# A minibinder for a Gordonia DUF3168 domain-containing protein

The target was a DUF3168 domain-containing protein from Gordonia.

Target sequence: MTAVNPYDVIMAMAQRAHDLGLVCYRPTPDIPAVPDLPLVVFGQLPDPPVRAVSVNLYNVAPEKDDSLQTANPLIYAQWRFREPGDDGGLAVNARTHAFFEAMHSETPGPWPGGVSPLWCLRTVVGETQLDNGAWSKPDSYEIRYNPGE

Starting binder: SPIEYQQRMVAFIEALFAAIANGEDAFAVKEAFGMTEEEFEEQLVMLIHNSDPEQAEQVKAVYEELRRRYGQ

Backbone model:
């Protein structure tokens, strides 16, 4: 069994958020769509501005040596929520706050797929932005996890 | 892969709305993406609920045509 990689972590985070009723994550075509929840996508949000959330993995922390800090990787994921409609950003702010309340934790517990986060913290509260007729908010989460092997 | 499937869903959504905007056949998009009737219907329902009102009405028109073609 190979160690958990960063893409395993963000897929597990998406599955966890789906299980909590926060997003619609469909990793395979046999998972039914959940109306009125943002569709999780990796990379770019679709055009037109349908209700969705993009998850983008990025790594801004330098690699550490063989000290204790290198045993558990640290990654960053941007969760950009988007809500259609002209409500001044009310819906996207409510959605991102609900996601924060559920996912922000110094002790998040086990995630699906054998992923073991040590913490999952919102470290950047993004600006609520009107773009292409929809309101979006790109919050960033820092995840430290035990990769196993 | 889950990532590849989700990128394909984005491409479908964009192609569907482009076809609607250009007055093109939305069912050609269904065929181009190899979707079953059931998969296409499910995506249309999701988009009706997850789009702004104007876009939702456009998708609803496609949904109603699907029902006419396959609901008889």
């Amino acid at each position: 069994m190979t160690a958990v990689n960063p893409y395993d972590v963000i897929m597990a985070m998406a599955q966890r958020a789906h299980d909590l009723g926060l997003v619609c994550y469909r990793p395979t075509p046999d998972i039914p769509a959940v109306p009125d929840l943002p569709l999780v996508v990796f990379g770019q949000l679709p055009d037109p501005p349908v209700r969705a959330v993009s998850v983008n993995l990025y790594n801004v922390a330098p690699e550490k040596d063989d000290s204790l800090q290198t045993a558990n990787p640290l990654i960053y994921a941007q969760w950009r929520f988007r809500e259609p409609g002209d409500d001044g950003g009310l819906a996207v702010n409510a959605r991102t706050h609900a996601f924060f309340e559920a996912m922000h934790s110094e002790t998040p517990g086990p995630w699906p797929g054998g992923v073991s986060p040590l913490w999952c913290l919102r470290t950047v509260v993004g600006e609520t932005q009107l773009d292409n007729g929809a309101w979006s908010k790109p919050d960033s989460y820092e995840i430290r996890y035990n990769p196993g092997e | 892969s889950p990532i590849e499937y989700q990128q394909r869903m984005v491409a479908f959504i964009e192609a569907l709305f482009a076809a609607i905007a250009n007055g093109e056949d939305a069912f050609a998009v269904k065929e181009a993406f190899g979707m079953t009737e059931e998969e296409f219907e499910e995506q249309l329902v999701m988009l009706i609920h997850n789009s702004d009102p104007e876009q939702a009405e456009q998708v609803k028109a496609v949904y109603e045509e699907l029902r006419r073609r396959y609901g008889q």

All structures and binding effects described here came from a model, and none should be taken as an experimental result.

## The binder's first helix and Asn50

The first candidate, I3L+I13R+N50F, came out far behind the starting design in the prediction. No reliable bound structure emerged. In the start, which served as the reference, binder Ile3 had touched the target's Tyr7 and Phe42, and Ile13 its Pro46. Binder Asn50 had hydrogen-bonded to target Arg51 and the backbone of Asp36 and Leu37. Phenylalanine cannot replace an amide's hydrogen bonds, though any of the three mutations could have been responsible.

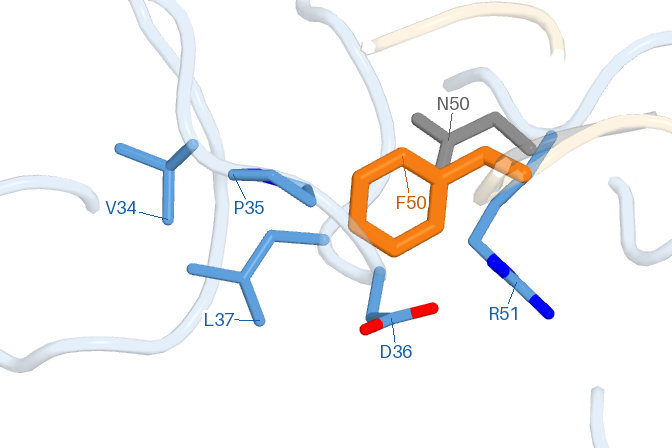
N50F laid onto the starting pose near target Asp36, Leu37 and Arg51, with the old side chain gray, the new one orange and target residues blue. The close-ups each come from a single predicted structure, whose polar contacts are dashed; the discussion ignores those that don't recur across predictions.

With Y5V+V10E+N50Y, predicted affinity fell steeply, and again the binder could not be placed with confidence. Valine offered less surface than binder Tyr5 had laid against target Arg26, Thr28 and Pro29, while Glu10 brought charge to a nonpolar contact with target Val41 and Pro46. Another ring had also replaced the binder's Asn50, so there were several plausible causes.

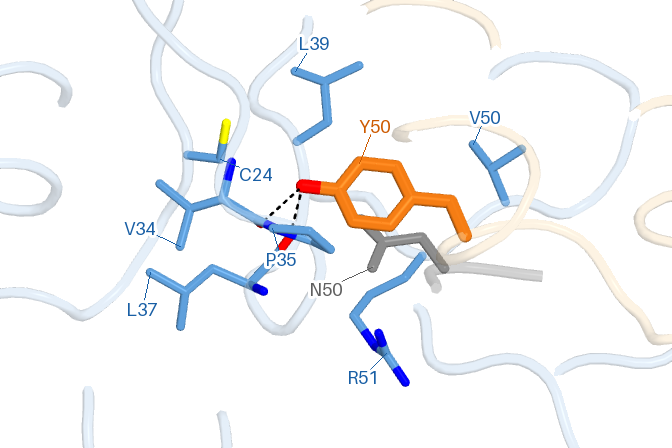
N50Y near target Pro35, Leu37, Val50 and Arg51.

I13F alone was predicted to be harmful. The binder's new ring lay against target Leu39, where isoleucine had met Pro46. Binder Asn50 lost its hydrogen bond to the target's Leu37 backbone, and binder Glu14 sat near the like-charged target Asp47. The larger side chain may have shifted how the binder was seated.

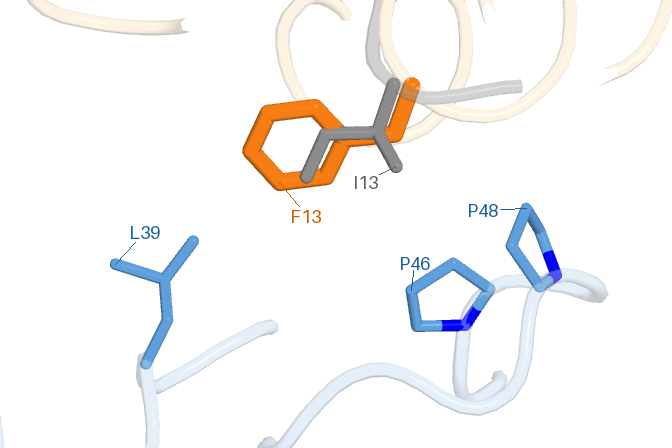
I13F with target Leu39, Pro46 and Pro48.

## Around the target's Arg26 and its proline-rich loops

E42D was predicted to be tolerated, ranking about level with the reference. Binder Asp42 gave up the glutamate's packing on target Pro32 and Ala33 but kept the salt bridge to Arg26 and the hydrogen bond to the Ala33 backbone. The acidic group seemed to matter more than its reach. The reference stayed unchanged.

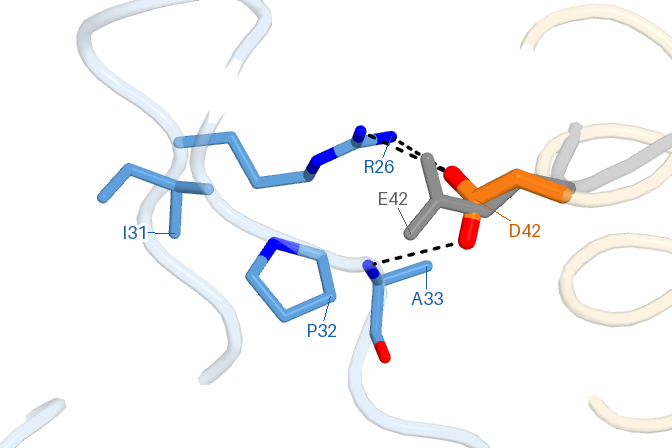
E42D with target Arg26, Pro32 and Ala33.

Predicted affinity dropped sharply for Y5W+I13V+D52E. Binder Trp5 kept the tyrosine's partners, adding target Pro27 and a hydrogen bond to the Arg26 backbone, and binder Glu52 engaged target Pro84 and Gly85 more closely than aspartate had. However, binder Val13 made no lasting contact, and Glu14 and Phe17 came away from target Pro46 and Val50, respectively. Looser packing along this part of helix 1 may have outweighed the gains.

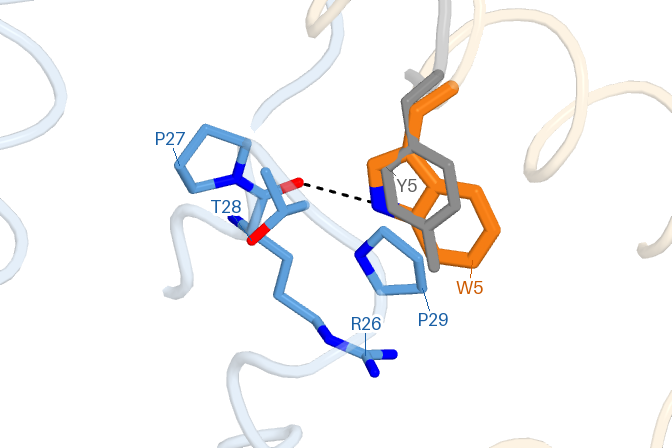
Y5W with target Arg26, Pro27, Thr28 and Pro29.

I13M+Q43E+H49Y came out behind in the prediction. Binder Met13 reached target Val50 as well as Pro46, Glu43 turned a glancing contact with target Arg26 into a salt bridge, and Tyr49 kept the histidine's contacts with target Pro35 and Arg51. Meanwhile, binder Glu14 left target Pro46 and lay near Asp47. That repulsion might have contributed, but the contacts gave no clear explanation.

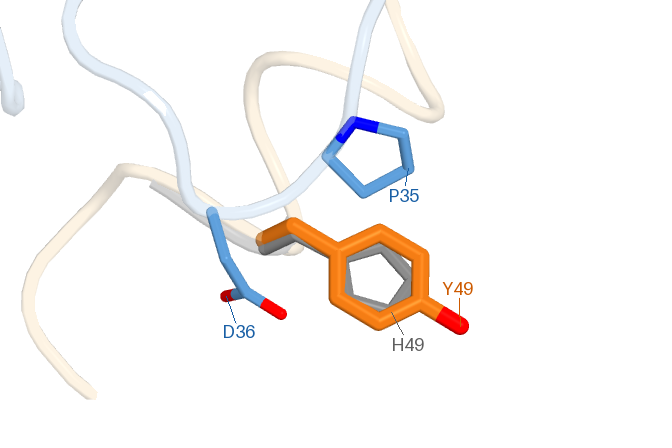
H49Y with target Pro35 and Asp36.

For Q55I, predicted affinity was essentially unchanged, and the mutation was not kept. The binder's helix 4 side chain moved from target Pro48 to Pro49, while binder Ile13 picked up Pro48. Binder Glu14 again approached target Asp47, so that proximity was not necessarily costly by itself.

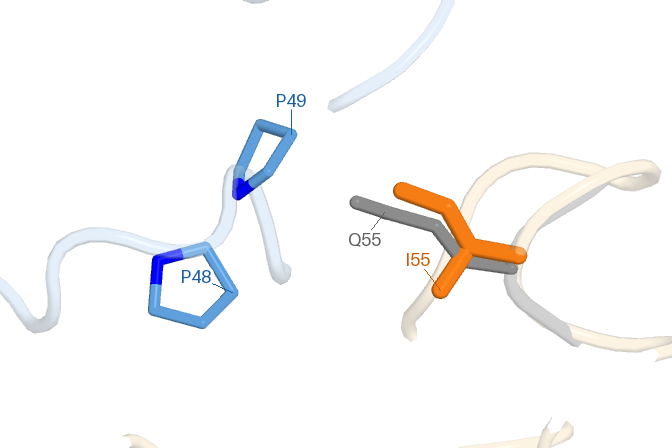
Q55I with target Pro48 and Pro49.

Q6E+F17Y+E42R was predicted to be severely damaging, leaving no trustworthy pose. Arginine at binder position 42 replaced the acid that had paired with target Arg26, making repulsion likely. Binder Glu6 lacked the hydrogen-bond donor of Gln6, which had bonded to the Arg26 backbone, and Tyr17 added a hydroxyl where Phe17 had rested on target Pro48 and Val50. Their separate costs were unknown.

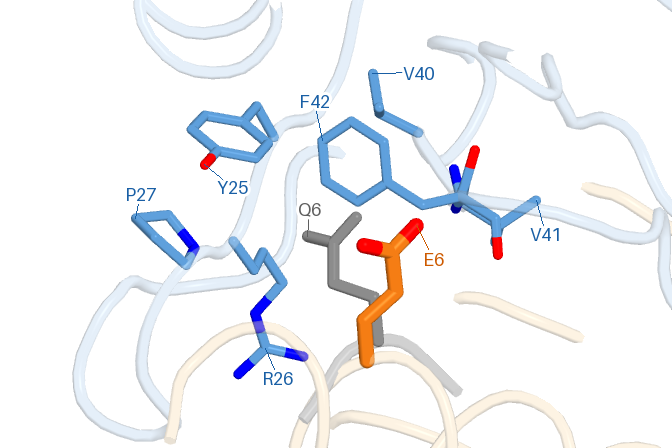
Q6E laid onto the starting pose near target Arg26, Val40, Val41 and Phe42.

The candidate E14W+F17V+Q55S also finished far behind in the prediction, with its placement uncertain. Binder Glu14 had hydrogen-bonded to the target's Asp47 backbone and touched Pro46, while binder Phe17 and Gln55 had both covered target Pro48. One much larger side chain and two smaller ones probably spoiled the fit to this loop, whose prolines limit its flexibility.

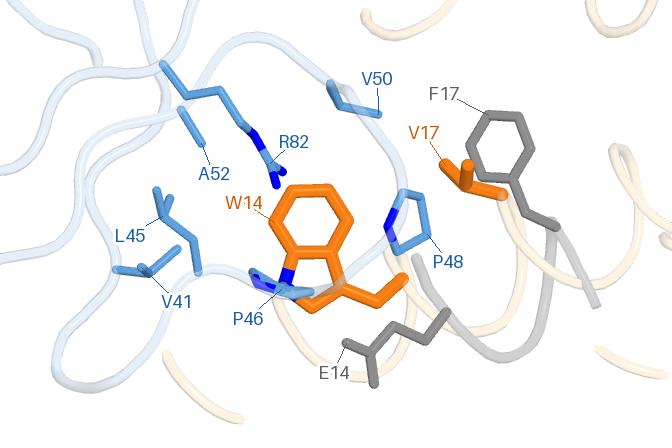
E14W+F17V near target Pro46, Pro48 and Val50.

## The target's strands and their neighboring loops

V10I was predicted to be harmless but brought no gain, and the reference stood. Binder Ile10 met target Val41 and Pro46 just as valine had. Nearby, binder Gln6 gained a hydrogen bond to the target's Val40 backbone, while Ile3 lost target Tyr7. The site apparently had room for another carbon without rewarding it.

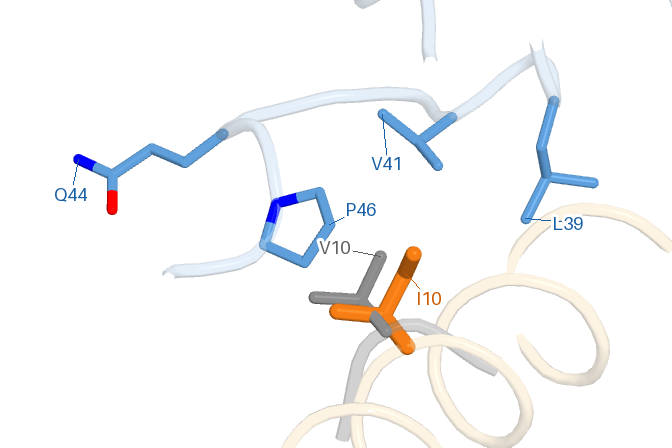
V10I with target Val41 and Pro46.

Predicted affinity fell with Q43L+M46K+D52M. Binder Leu43 only grazed target Arg26, as glutamine had. Binder Lys46 extended beyond target Ala33 to Cys24 and Leu39 and hydrogen-bonded to the Val34 and Leu37 backbone, while binder Met52 settled on target Pro84, Gly85 and Gly133. Yet binder Asn50 lost its bonds to the target's Asp36 and Leu37 backbone. The lysine may have competed with it for that loop.

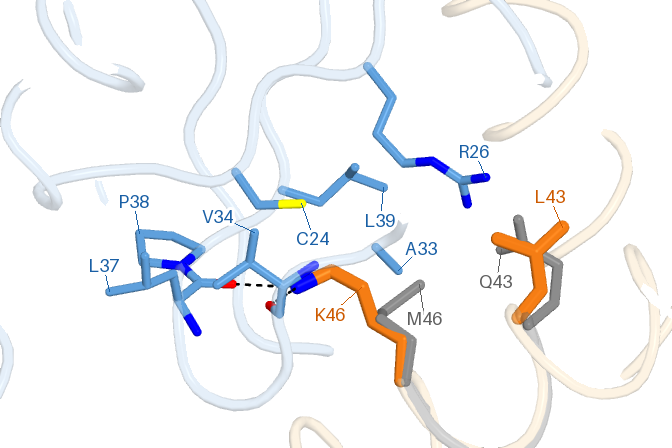
M46K+Q43L with target Arg26, Ala33, Val34, Leu37 and Leu39.

On its own, Q6Y was predicted to be highly damaging. Binder Tyr6 retained the glutamine's hydrogen bond to the target's Arg26 backbone and its contact with Phe42, and spread onto Tyr25, Pro27, Val40 and Val41. Only binder Glu42's packing on target Ala33 was lost, which hardly explained so large a drop. The ring may have been too bulky here: touching more residues need not mean fitting better.

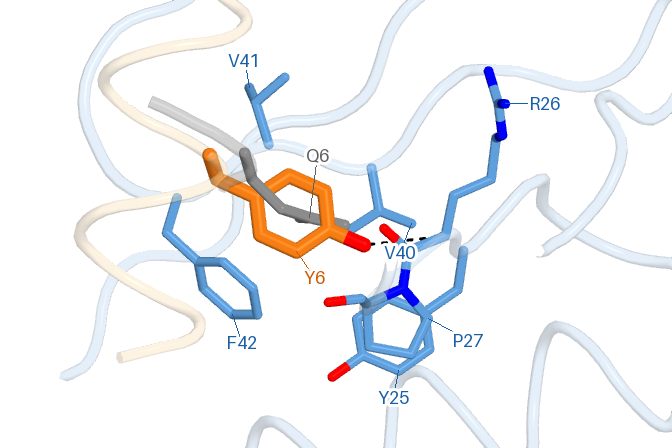
Q6Y with target Tyr25, Arg26, Pro27, Val40, Val41 and Phe42.

E14K lowered predicted affinity. A lysine might seem a natural partner for target Asp47, but binder Lys14 scarcely reached it. The glutamate's hydrogen bond to the Asp47 backbone and its packing on target Pro46 disappeared, as did binder Asn50's bond to target Leu37. Contact with the backbone apparently counted for more than opposite charge.

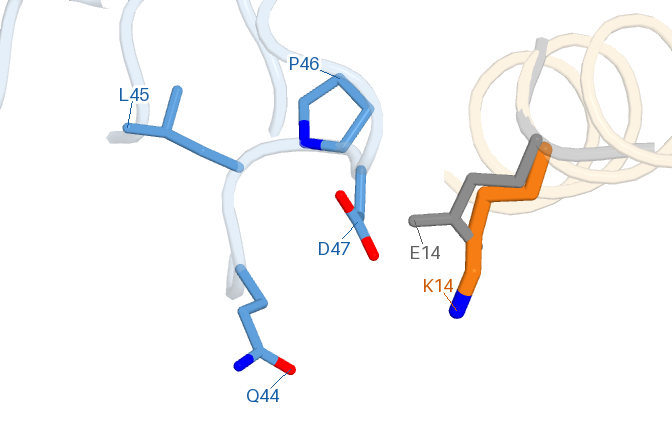
E14K with target Pro46 and Asp47.

## The loop after helix 3 and the polar contacts

D52P came out ahead in the prediction and became the reference. Where binder Asp52 had only brushed target Pro84 and Gly85, proline nestled against Pro49 and Pro84. Binder His49 gained a hydrogen bond to target Asp36, although Phe17 lost target Val50. Glutamate and methionine had also reached Pro84, in candidates that fared worse with other mutations present. Proline's advantage may have come from its compact nonpolar ring and from stiffening the binder's loop.

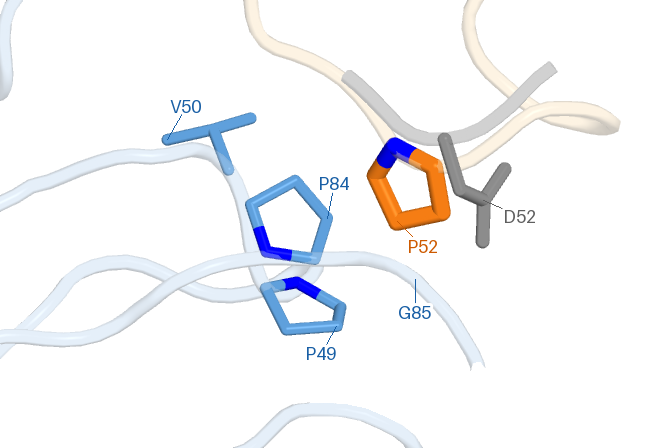
D52P with target Pro49, Pro84 and Gly85.

Added to this new reference, E14N+E42F+S51V was predicted to be harmful. Binder Asn14 kept the hydrogen bond to the target's Asp47 backbone, and Val51 made firmer contact with target Val50 than serine had. Binder Phe42, however, could form neither the salt bridge to target Arg26 nor the hydrogen bond to Ala33. Binder His49 and Asn50 also lost their bonds to target Asp36 and Leu37, respectively. The missing acid was a likely contributor.

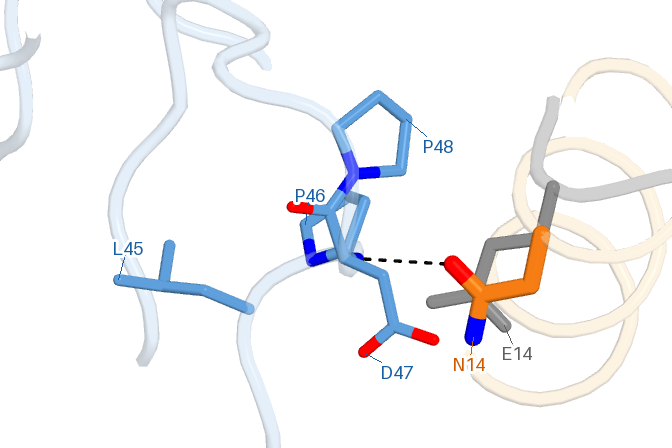
E14N with target Pro46, Asp47 and Pro48.

Predicted affinity rose with Q6N+E42D+Q58R, and all three mutations were carried into the next reference. Binder Asn6 exchanged the glutamine's hydrogen bond to the target's Arg26 backbone for bonds to the backbone of Val40 and Phe42, and packed against Val41 and Phe42. Binder Asp42 preserved its links to target Arg26 and Ala33, and position 58 made no stable contact before or after. Since E42D had earlier been neutral, the shorter amide's fit to the strand was the likeliest explanation, though Q6N was never tested alone.

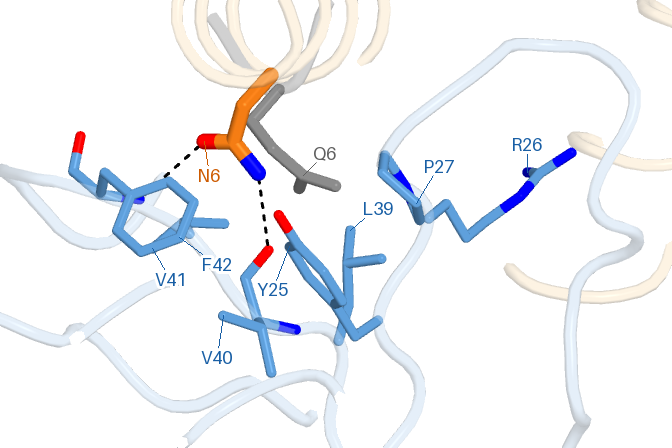
Q6N with target Arg26, Val40, Val41 and Phe42.

## Nonpolar contacts on helices 1 and 3

Y5F+V10S+E39M fell behind the updated reference in the prediction. Binder Phe5 kept the tyrosine's contacts with target Arg26, Thr28 and Pro29, and position 39 remained at the fringe of Pro29. Binder Ser10 barely reached target Val41, against which valine had packed, and binder Met9 lost target Leu39. Thinner nonpolar coverage of the strand was a plausible cause.

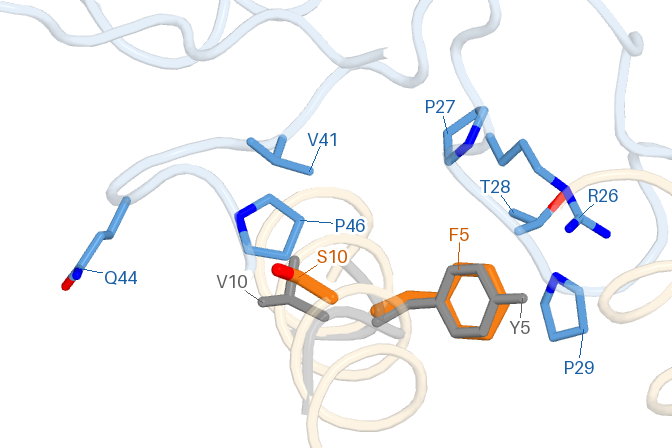
Y5F+V10S with target Arg26, Thr28, Pro29, Val41 and Pro46.

L47E left predicted affinity about where it was and was not adopted. In this reference, binder Leu47 only skimmed target Val50, and glutamate did the same. With so little contact to lose, the position seemed able to accept a charge.

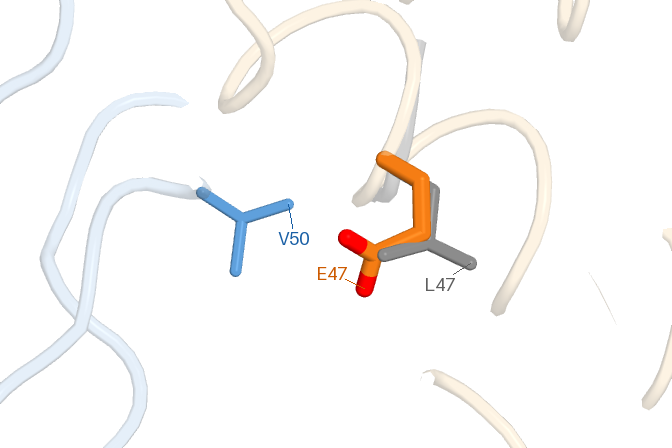
L47E with target Val50.

M9D was predicted to be strongly damaging. Binder Met9 had lain against target Arg26 and Leu39. Aspartate formed a salt bridge with Arg26 but abandoned Leu39, while binder Asp42 lost its own bridge to that arginine and Tyr5 stopped packing on it. The new ion pair appeared merely to replace an existing one, at the cost of nonpolar contact.

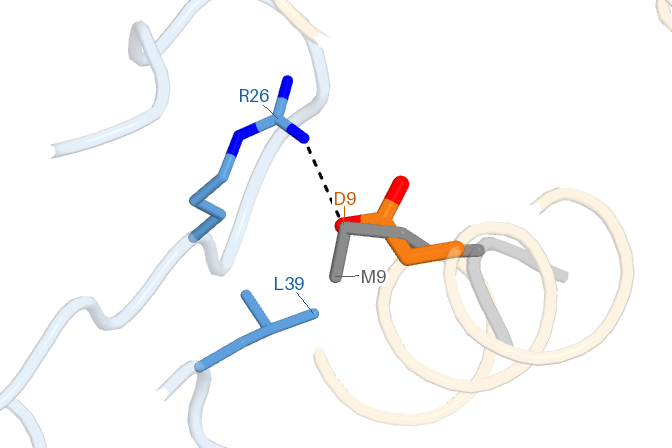
M9D with target Arg26 and Leu39.

## The whole interface

The best design carried Q6N+E42D+D52P+Q58R. It came out far ahead of the start in the prediction, with a confidently modelled interface.

Final binder: SPIEYNQRMVAFIEALFAAIANGEDAFAVKEAFGMTEEEFEDQLVMLIHNSPPEQAERVKAVYEELRRRYGQ

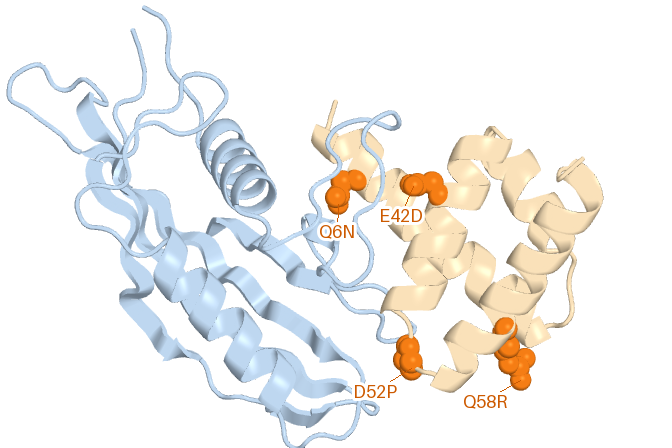
The final complex, with the target pale blue, the binder pale orange and side chains that differ from the start as orange spheres.

The predictions favored small amides that could reach the target's exposed backbone: binder Asn6 at target Val40 and Phe42, and binder Asn50 at target Asp36, Leu37 and Arg51. Every candidate in which Asn50 was seen to lose its Leu37 bond fell behind. They also favored an acid at binder position 42, long or short, facing target Arg26, and glutamate at position 14 against the target's Asp47 backbone.

Around these polar contacts, the preferred side chains were largely nonpolar. Binder Tyr5 covered target Arg26, Thr28 and Pro29, Met9 met Leu39, valine or isoleucine at position 10 met Val41, Phe17 lay on Pro48, and Pro52 sat against Pro49 and Pro84. No candidate that replaced binder Ile13 matched its reference, whereas positions 47 and 55 each tolerated the substitution tried.

The clearest things to avoid, in these predictions, were a large ring at binder position 6 or 13, aspartate at 9 and lysine at 14. Rings at binder position 50, polar residues at 10 and loss of the acid at 42 also looked unfavorable, though they were tried only alongside other mutations. Added contacts generally did not help when they displaced existing hydrogen bonds or packing.